# Mutating a minibinder against a Suppressor of fused-like protein

The target was a Suppressor of fused-like domain-containing protein from Bacteroidota.

Target sequence: MELIKHIEKYLGVITKGESISHEKDQKFLFAKFRDLPIENVTTYTSLGLSNHVLAIKDDKNVRIEILFSIYTEQESERVTDLLFYVANKIIDKHKFPLRGQIIDIPESILEDSSLTSLYVSIPVFFDENFAVLKGTNPDTVFAWLFPIYKEEKDFIVKHGWSKFEDILENGECDFWDLNRENIDL

Starting binder sequence: MSDDDDNDYDPPIDEIIRRAAANPESSPVAYLLGIESPDPAEAVRAAFDKLRGVRERVLDDLRRGERPRRR

In silico complex, binder last:
């Protein structure tokens, strides 16, 4: 209900021509924001995924919108296909993964990229108050999804997400590049 | 066999997720973030603090690009 106001307050005005829809699910869209959070990066934000109440465990529920960010030059129809694949998978399962969990993606969606999965994180590039839209029931959380390689997934499974995030904190990762180098683990 | 067995959410079970789940007082927000705090605001702050270096590096890039590009 106040979703649009919340997004526009922190991310910018939603331009009508930058909304992406899918014929399969008419209940949500994606908005694009160019040069956000930094120059030459495009951030996609779902609009209306939070109309679904999702389980994060059998006894806890959440509403979710997702963010995905890449270099603007890497925008493609395959990226939009990925975003709708992920959103529809979440809706069909009625579940959202926890921070530190991983969403596998079909090999063919990202063309020549060898990235295999999406890591579930929080949108740390924006104001802390953006991350949660209060007043919905349950609250709406904005989740940042970024692509990872198989080796990074294997590390997370073996050593835990907290150690993975320690490495991110102390190293360098080009989160926006679909062809980035593996993180030094 | 069946390809329907792909469950992308379940395989990576993390210890900190298990600890957060054991706290019955956790809000859905804290639980989602894997934080051992019953306070949603504290949980969000802790998650942001965990990735402070990532945040600061991105903000430094924004600050360096603040001015228009030179011609």
């Amino acid at each position: 209900m106040e979703l649009i106001k919340h997004i526009e307050k922190y991310l910018g005005v939603i331009t009508k021509g930058e909304s992406i829809s899918h014929e399969k699910d008419q209940k949500f869209l994606f908005a694009k924001f160019r040069d956000l959070p930094i120059e030459n990066v495009t951030t996609y934000t779902s609009l209306g995924l939070s109309n679904h109440v999702l389980a994060i465990k059998d006894d806890k529920n959440v509403r979710i919108e997702i963010l995905f960010s890449i270099y603007t030059e890497q925008e493609s129809e395959r990226v939009t296909d990925l975003l709708f694949y992920v959103a529809n998978k979440i809706i069909d399962k009625h579940k959202f993964p926890l921070r530190g969990q991983i969403i596998d993606i079909p090999e063919s969606i990202l063309e020549d990229s060898s990235l295999t999965s999406l890591y579930v994180s929080i949108p740390v590039f924006f104001d802390e108050n953006f991350a949660v839209l209060k007043g919905t029931n349950p609250d709406t959380v904005f989740a940042w999804l970024f692509p990872i390689y198989k080796e990074e997934k294997d590390f997370i499974v073996k050593h835990g997400w907290s150690k993975f995030e320690d490495i991110l904190e102390n190293g360098e990762c080009d989160f926006w590049d679909l062809n980035r180098e593996n993180i030094d683990l | 066999m069946s390809d329907d067995d792909d469950n992308d959410y379940d395989p990576p079970i993390d210890e900190i997720i298990r600890r957060a789940a054991a706290n019955p007082e956790s809000s859905p927000v804290a639980y989602l973030l894997g934080i051992e705090s019953p306070d949603p605001a504290e949980a969000v702050r802790a998650a942001f603090d965990k990735l402070r270096g990532v945040r600061e590096r991105v903000l430094d890039d924004l600050r360096r690009g603040e001015r228009p590009r030179r011609r």

All structures and binding outcomes described here were predicted by computation, and none was measured in an assay.

## Mutant 1

Alanine in place of the binder's Val29 was predicted to be very harmful, leaving no reliable model of the complex. The valine, in helix 2, had only grazed target Val132, Asp139 and Val141, so its contacts hardly explained the loss; it may have supported the binder's fold. The starting design remained the template.

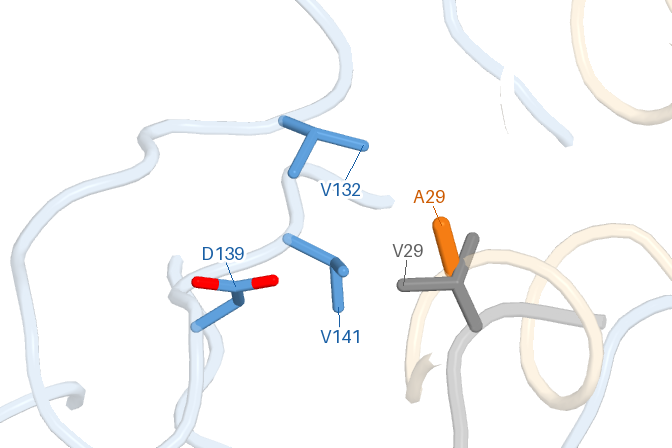
Alanine (new, orange) in place of binder Val29 (old, gray), with target Val132, Asp139 and Val141 (blue). Dashes in these pictures mark polar contacts in a single prediction; some don't hold up in repeat predictions, and the text doesn't count them.

## Mutant 2

Aspartate in place of binder Arg52, with lysine in place of both Arg57 and Arg69, was predicted to be severely harmful. No convincing complex emerged, and the template was kept. Binder Arg57, in helix 3, had hydrogen-bonded to the backbone of target Leu168, Glu169 and Gly171, a network that lysine might struggle to reproduce. The aspartate could also have repelled target Glu169, but no mutation was tested alone.

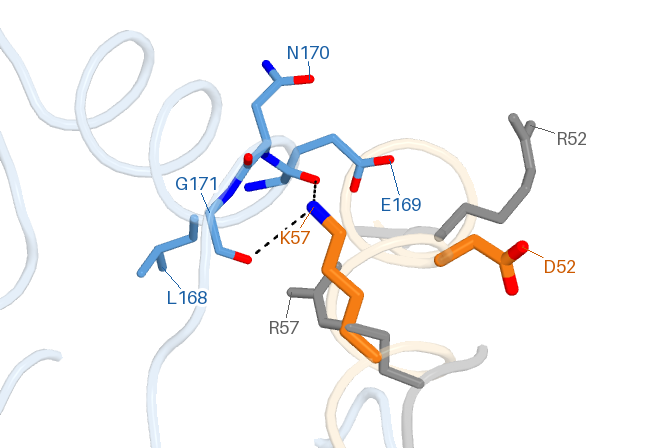
Lysine and aspartate in place of binder Arg57 and Arg52, with target Leu168 through Gly171.

## Mutant 3

Tryptophan in place of binder Tyr9 and leucine in place of Tyr31 were together predicted to be very helpful. In its loop, Trp9 still lay against target Lys95, Pro97 and Ile103 but also reached Val86, Ile90 and Phe96, and its hydrogen bond moved from the backbone of Lys95 to that of Phe96. Binder Leu31, in helix 2, kept target Ile56 while giving up Lys57, Lys60 and Leu98.

The larger ring plausibly buried more hydrophobic surface, although the gain could be credited only to the pair. This mutant became the template.

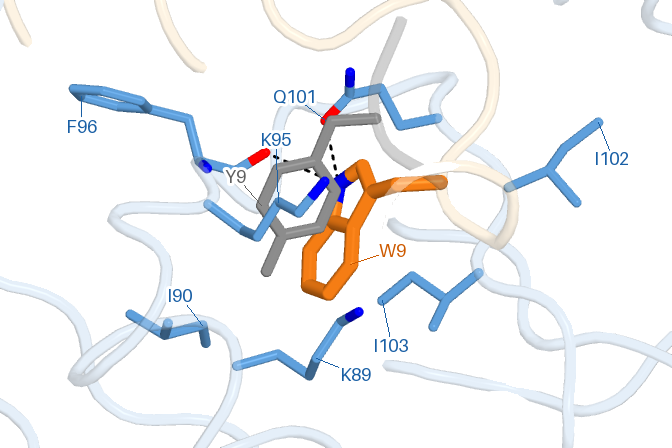
Tryptophan in place of binder Tyr9, with target residues including Ile90, Lys95, Phe96 and Ile103.

## Mutant 4

Tryptophan in place of binder Asp3 was predicted to be harmless but brought no gain, and it was not retained. The loop aspartate had no lasting partner, and the tryptophan merely brushed target Lys93 and Lys95, probably burying too little surface to matter.

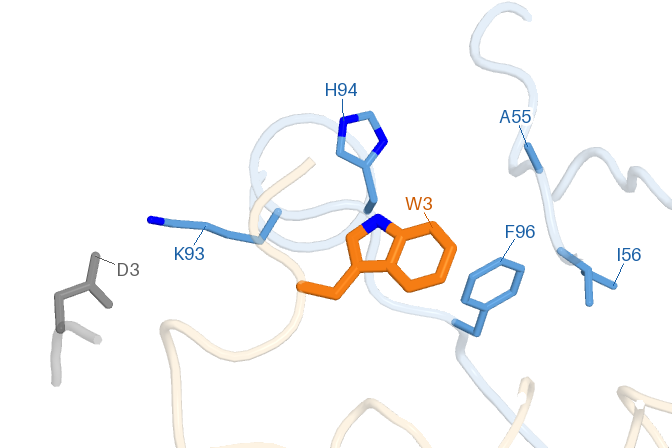
Tryptophan in place of binder Asp3, with the old binder overlaid on the new pose near target Lys93, His94 and Phe96.

## Mutant 5

With leucine in place of binder Asp10, the predicted effect was neutral, and the template stood. Either loop residue made a backbone-to-backbone hydrogen bond with target Ile102, an interaction that requires no particular side chain.

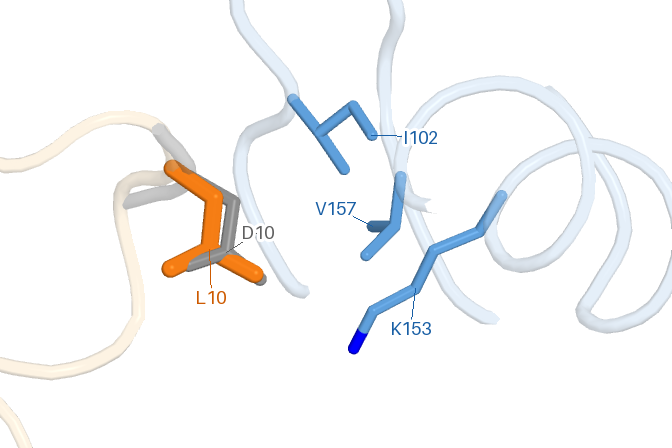
Leucine in place of binder Asp10, with target Ile102, Lys153 and Val157.

## Mutant 6

Lysine in place of binder Arg70 was predicted to be harmless. A salt bridge from the binder's tail to target Asp177 disappeared, suggesting that this peripheral charge pair had contributed little. With nothing gained, the arginine stayed.

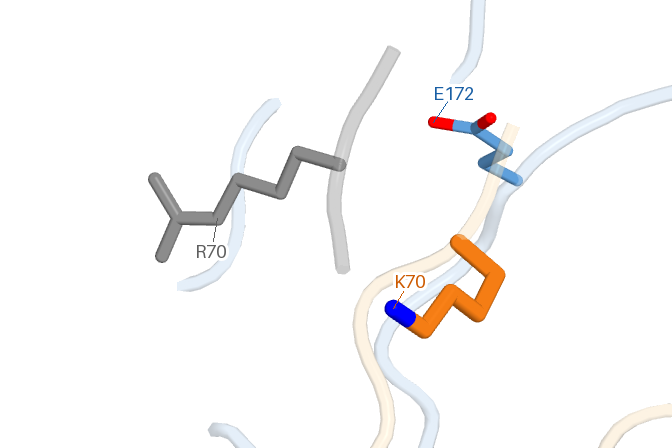
Lysine in place of binder Arg70, with the old binder overlaid on the new pose near target Glu172.

## Mutant 7

Serine in place of binder Asp10 was predicted to be helpful and entered the template. The backbone bond to target Ile102 persisted. Nearby, binder Asp8 switched its salt bridge from target Lys89 to Lys95, and binder Asp8 and Trp9 both gained contact with target Lys93. A small polar residue may have let the loop settle differently; removing the charge seemed insufficient, since leucine had done that too.

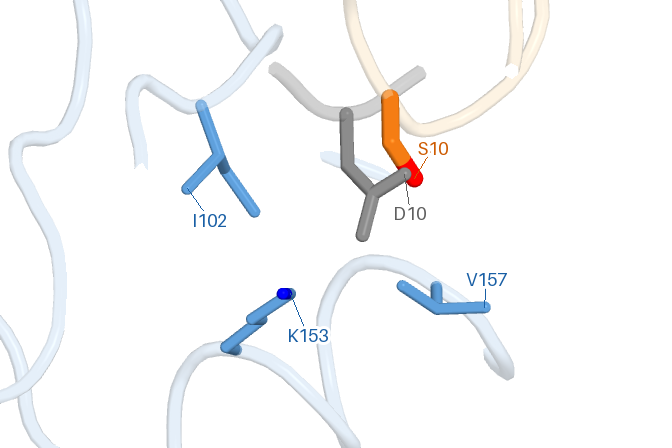
Serine in place of binder Asp10, with target Ile102, Lys153 and Val157.

## Mutant 8

Combining tryptophan in place of binder Leu32 with arginine in place of Lys50 was predicted to be harmful, and neither was kept. In helix 2, Trp32 reached target Ile122, Phe142 and Ala143 but lost Ile56. In helix 3, binder Arg50 preserved the bonds to target Ser162 and Asp166, yet stopped packing against Glu165 and approached the like-charged Arg99. Crowding or repulsion could have been responsible.

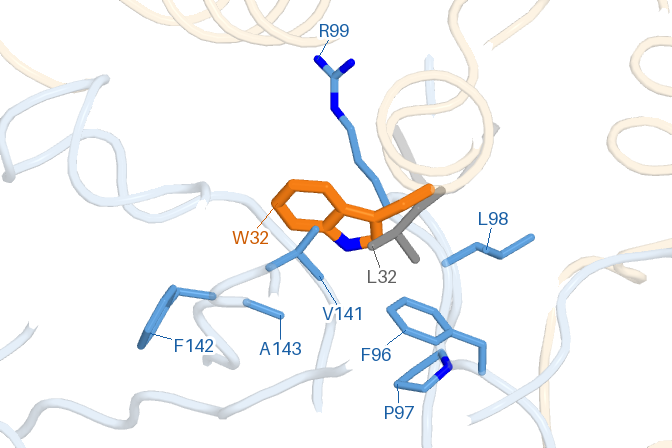
Tryptophan in place of binder Leu32, with target Phe96 through Arg99 and Val141 through Ala143.

## Mutant 9

On its own, tryptophan in place of binder Leu32 was also predicted to be harmful, so the template was unchanged. It made the same exchange of contacts and retained the backbone bond to target Arg99, while binder Asp8 and Trp9 lost some contacts with target lysines. The hydrophobic site around target Phe96, Leu98 and Val141 apparently suited leucine better, even though the ring touched more of the target.

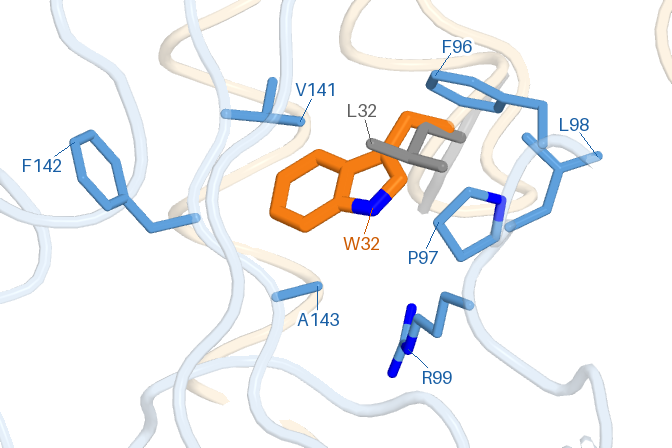
Tryptophan in place of binder Leu32, with target residues including Phe96, Leu98 and Val141.

## Mutant 10

Leucine in place of binder Ile13, valine in place of Ser26 and leucine in place of Val54 were jointly predicted to be helpful, and all passed into the template. In the binder's loops, Leu13 added target Gln101 to the existing contacts with Lys57 and Leu98, while Val26 packed against target Lys60, where serine had made a backbone hydrogen bond.

In helix 3, binder Leu54 exchanged target Leu168 for Phe125, keeping its contact with Phe175 and its backbone bond to Glu169. The longer side chain may have fitted these aromatic rings better, but the individual contributions were not separated.

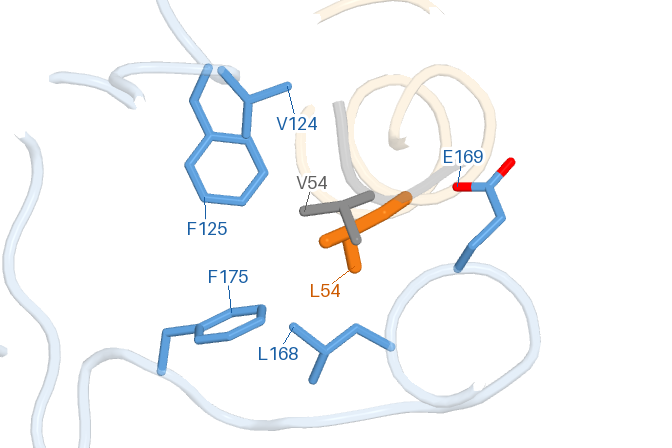
Leucine in place of binder Val54, with target Val124, Phe125, Leu168, Glu169 and Phe175.

## Mutant 11

Proline in place of binder Ser10 was predicted to be harmless, though no improvement, and serine was retained. The backbone bond to target Ile102 survived again. Because proline has no amide hydrogen, that bond presumably used the binder's carbonyl oxygen.

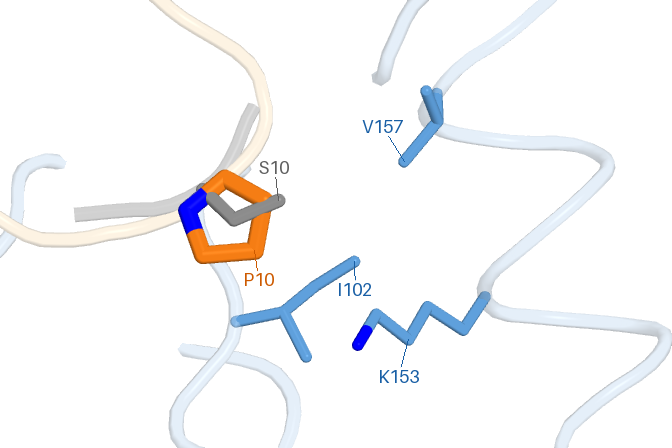
Proline in place of binder Ser10, with target Ile102, Lys153 and Val157.

## Mutant 12

For proline in place of binder Leu32, the predicted effect was very harmful. The mutant could not be placed confidently on the target and was discarded. Leucine had nestled among target Ile56, Val62, Phe96 and Val141, with its backbone bonded to that of Arg99. Proline probably sacrificed much of this packing and distorted helix 2.

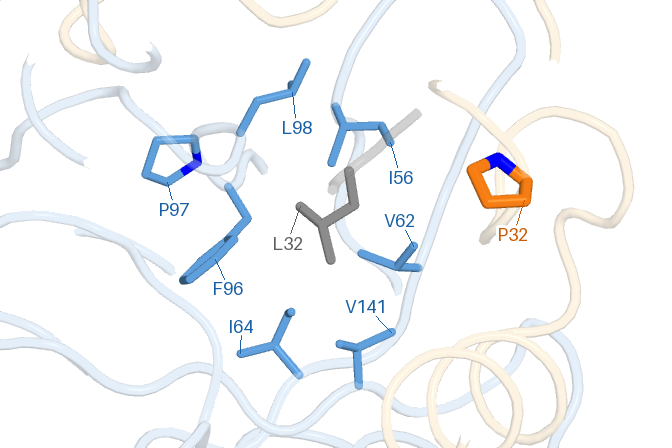
Proline in place of binder Leu32, overlaid on the template's pose near target Ile56, Val62, Phe96 and Val141.

## Mutant 13

Valine in place of binder Pro12 was predicted to be strongly harmful and was dropped. Proline had only skimmed target Gln101, whereas valine packed against Leu98. However, the binder shifted: its Asn7 lost hydrogen bonds to target Ile56 and Gln101, and its Asp8 traded target Lys95 for Lys89. The rigid proline had perhaps held the loop in a favorable shape.

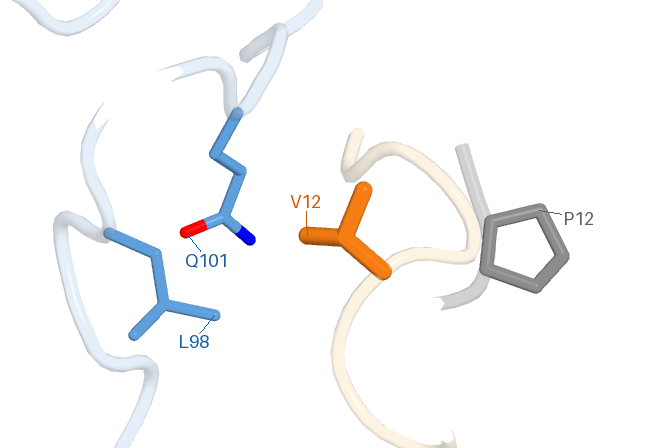
Valine in place of binder Pro12, with target Leu98 and Gln101.

## Mutant 14

Glycine in place of binder Ala21, with glutamate in place of both Leu32 and Arg57, was predicted to be very harmful. No dependable bound structure resulted, and the template stood. Glycine may have loosened helix 1, where alanine had met target Lys57 and Lys60. Binder Glu32 would have brought charge into a hydrophobic site, and Glu57 could not have donated arginine's hydrogen bonds to the target backbone. Any of these might have contributed.

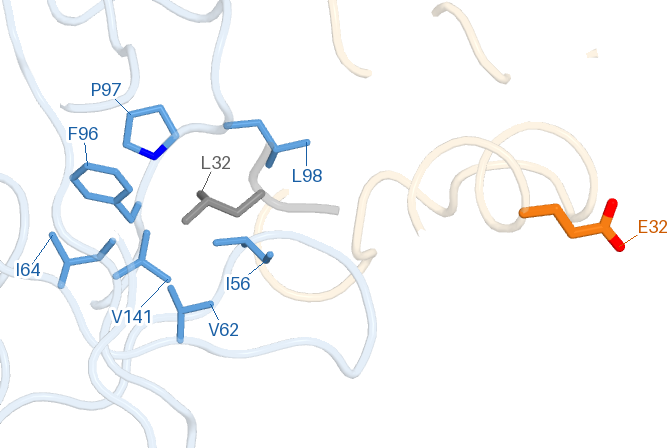
Glutamate in place of binder Leu32, overlaid on the template's pose near target Ile56, Val62, Phe96 and Val141.

## Mutant 15

Tryptophan in place of binder Leu33 and methionine in place of Ile35 were predicted to be harmful as a pair and were not adopted. In helix 2, Trp33 kept target Arg99 and Ile122 and added Pro123, Ala131 and Val141. Binder Met35, like the loop isoleucine before it, scarcely reached target Arg99. The local contacts did not explain the decline, although binder Asn7 lost its hydrogen bonds to target Ile56 and Gln101.

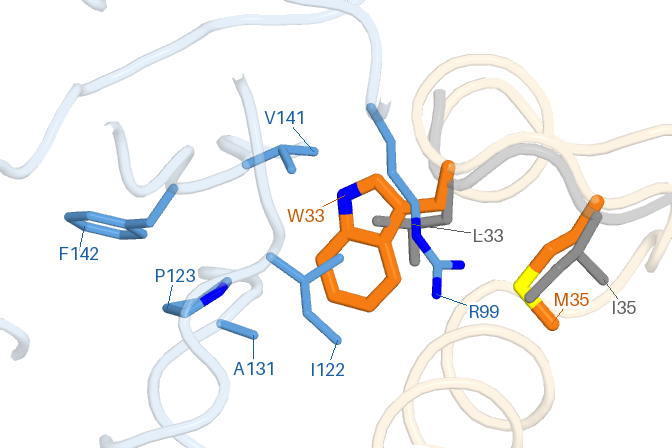
Tryptophan and methionine in place of binder Leu33 and Ile35, with target residues including Arg99, Ile122 and Val141.

## The resulting design and the target's preferences

Mutant 10 was the best design, predicted to bind far better than the start. It carried the new residues Trp9, Ser10, Leu13, Val26, Leu31 and Leu54.

Final binder sequence: MSDDDDNDWSPPLDEIIRRAAANPEVSPVALLLGIESPDPAEAVRAAFDKLRGLRERVLDDLRRGERPRRR

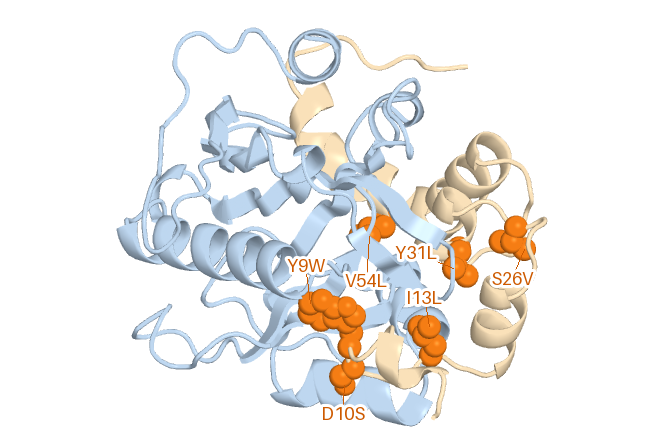
The final complex, with the target pale blue, the binder pale orange and side chains that differ from the start as orange spheres.

The predictions favored designs with a large aromatic residue at binder position 9, against target Phe96, Pro97 and Ile103, followed by serine or proline at 10 and proline at 12. Helix 2 fared best with valine at 29 and medium-sized aliphatic side chains at 31 to 33, notably Leu32 among target Ile56, Phe96 and Val141.

In helix 3, the favored design set binder Leu54 against target Phe125 and Phe175, binder Lys50 beside target Asp166, and binder Arg55 and Arg57 against the target backbone. Binder Phe48 covered target Ile122 through Val124, although neither it nor Arg55 was varied.

The predictions argued against tryptophan or proline at binder position 32, alanine at 29 and valine at 12. Less certainly, because they were tested only in combinations, they also disfavored charge at 32, extra bulk at 33 and replacement of binder Arg57.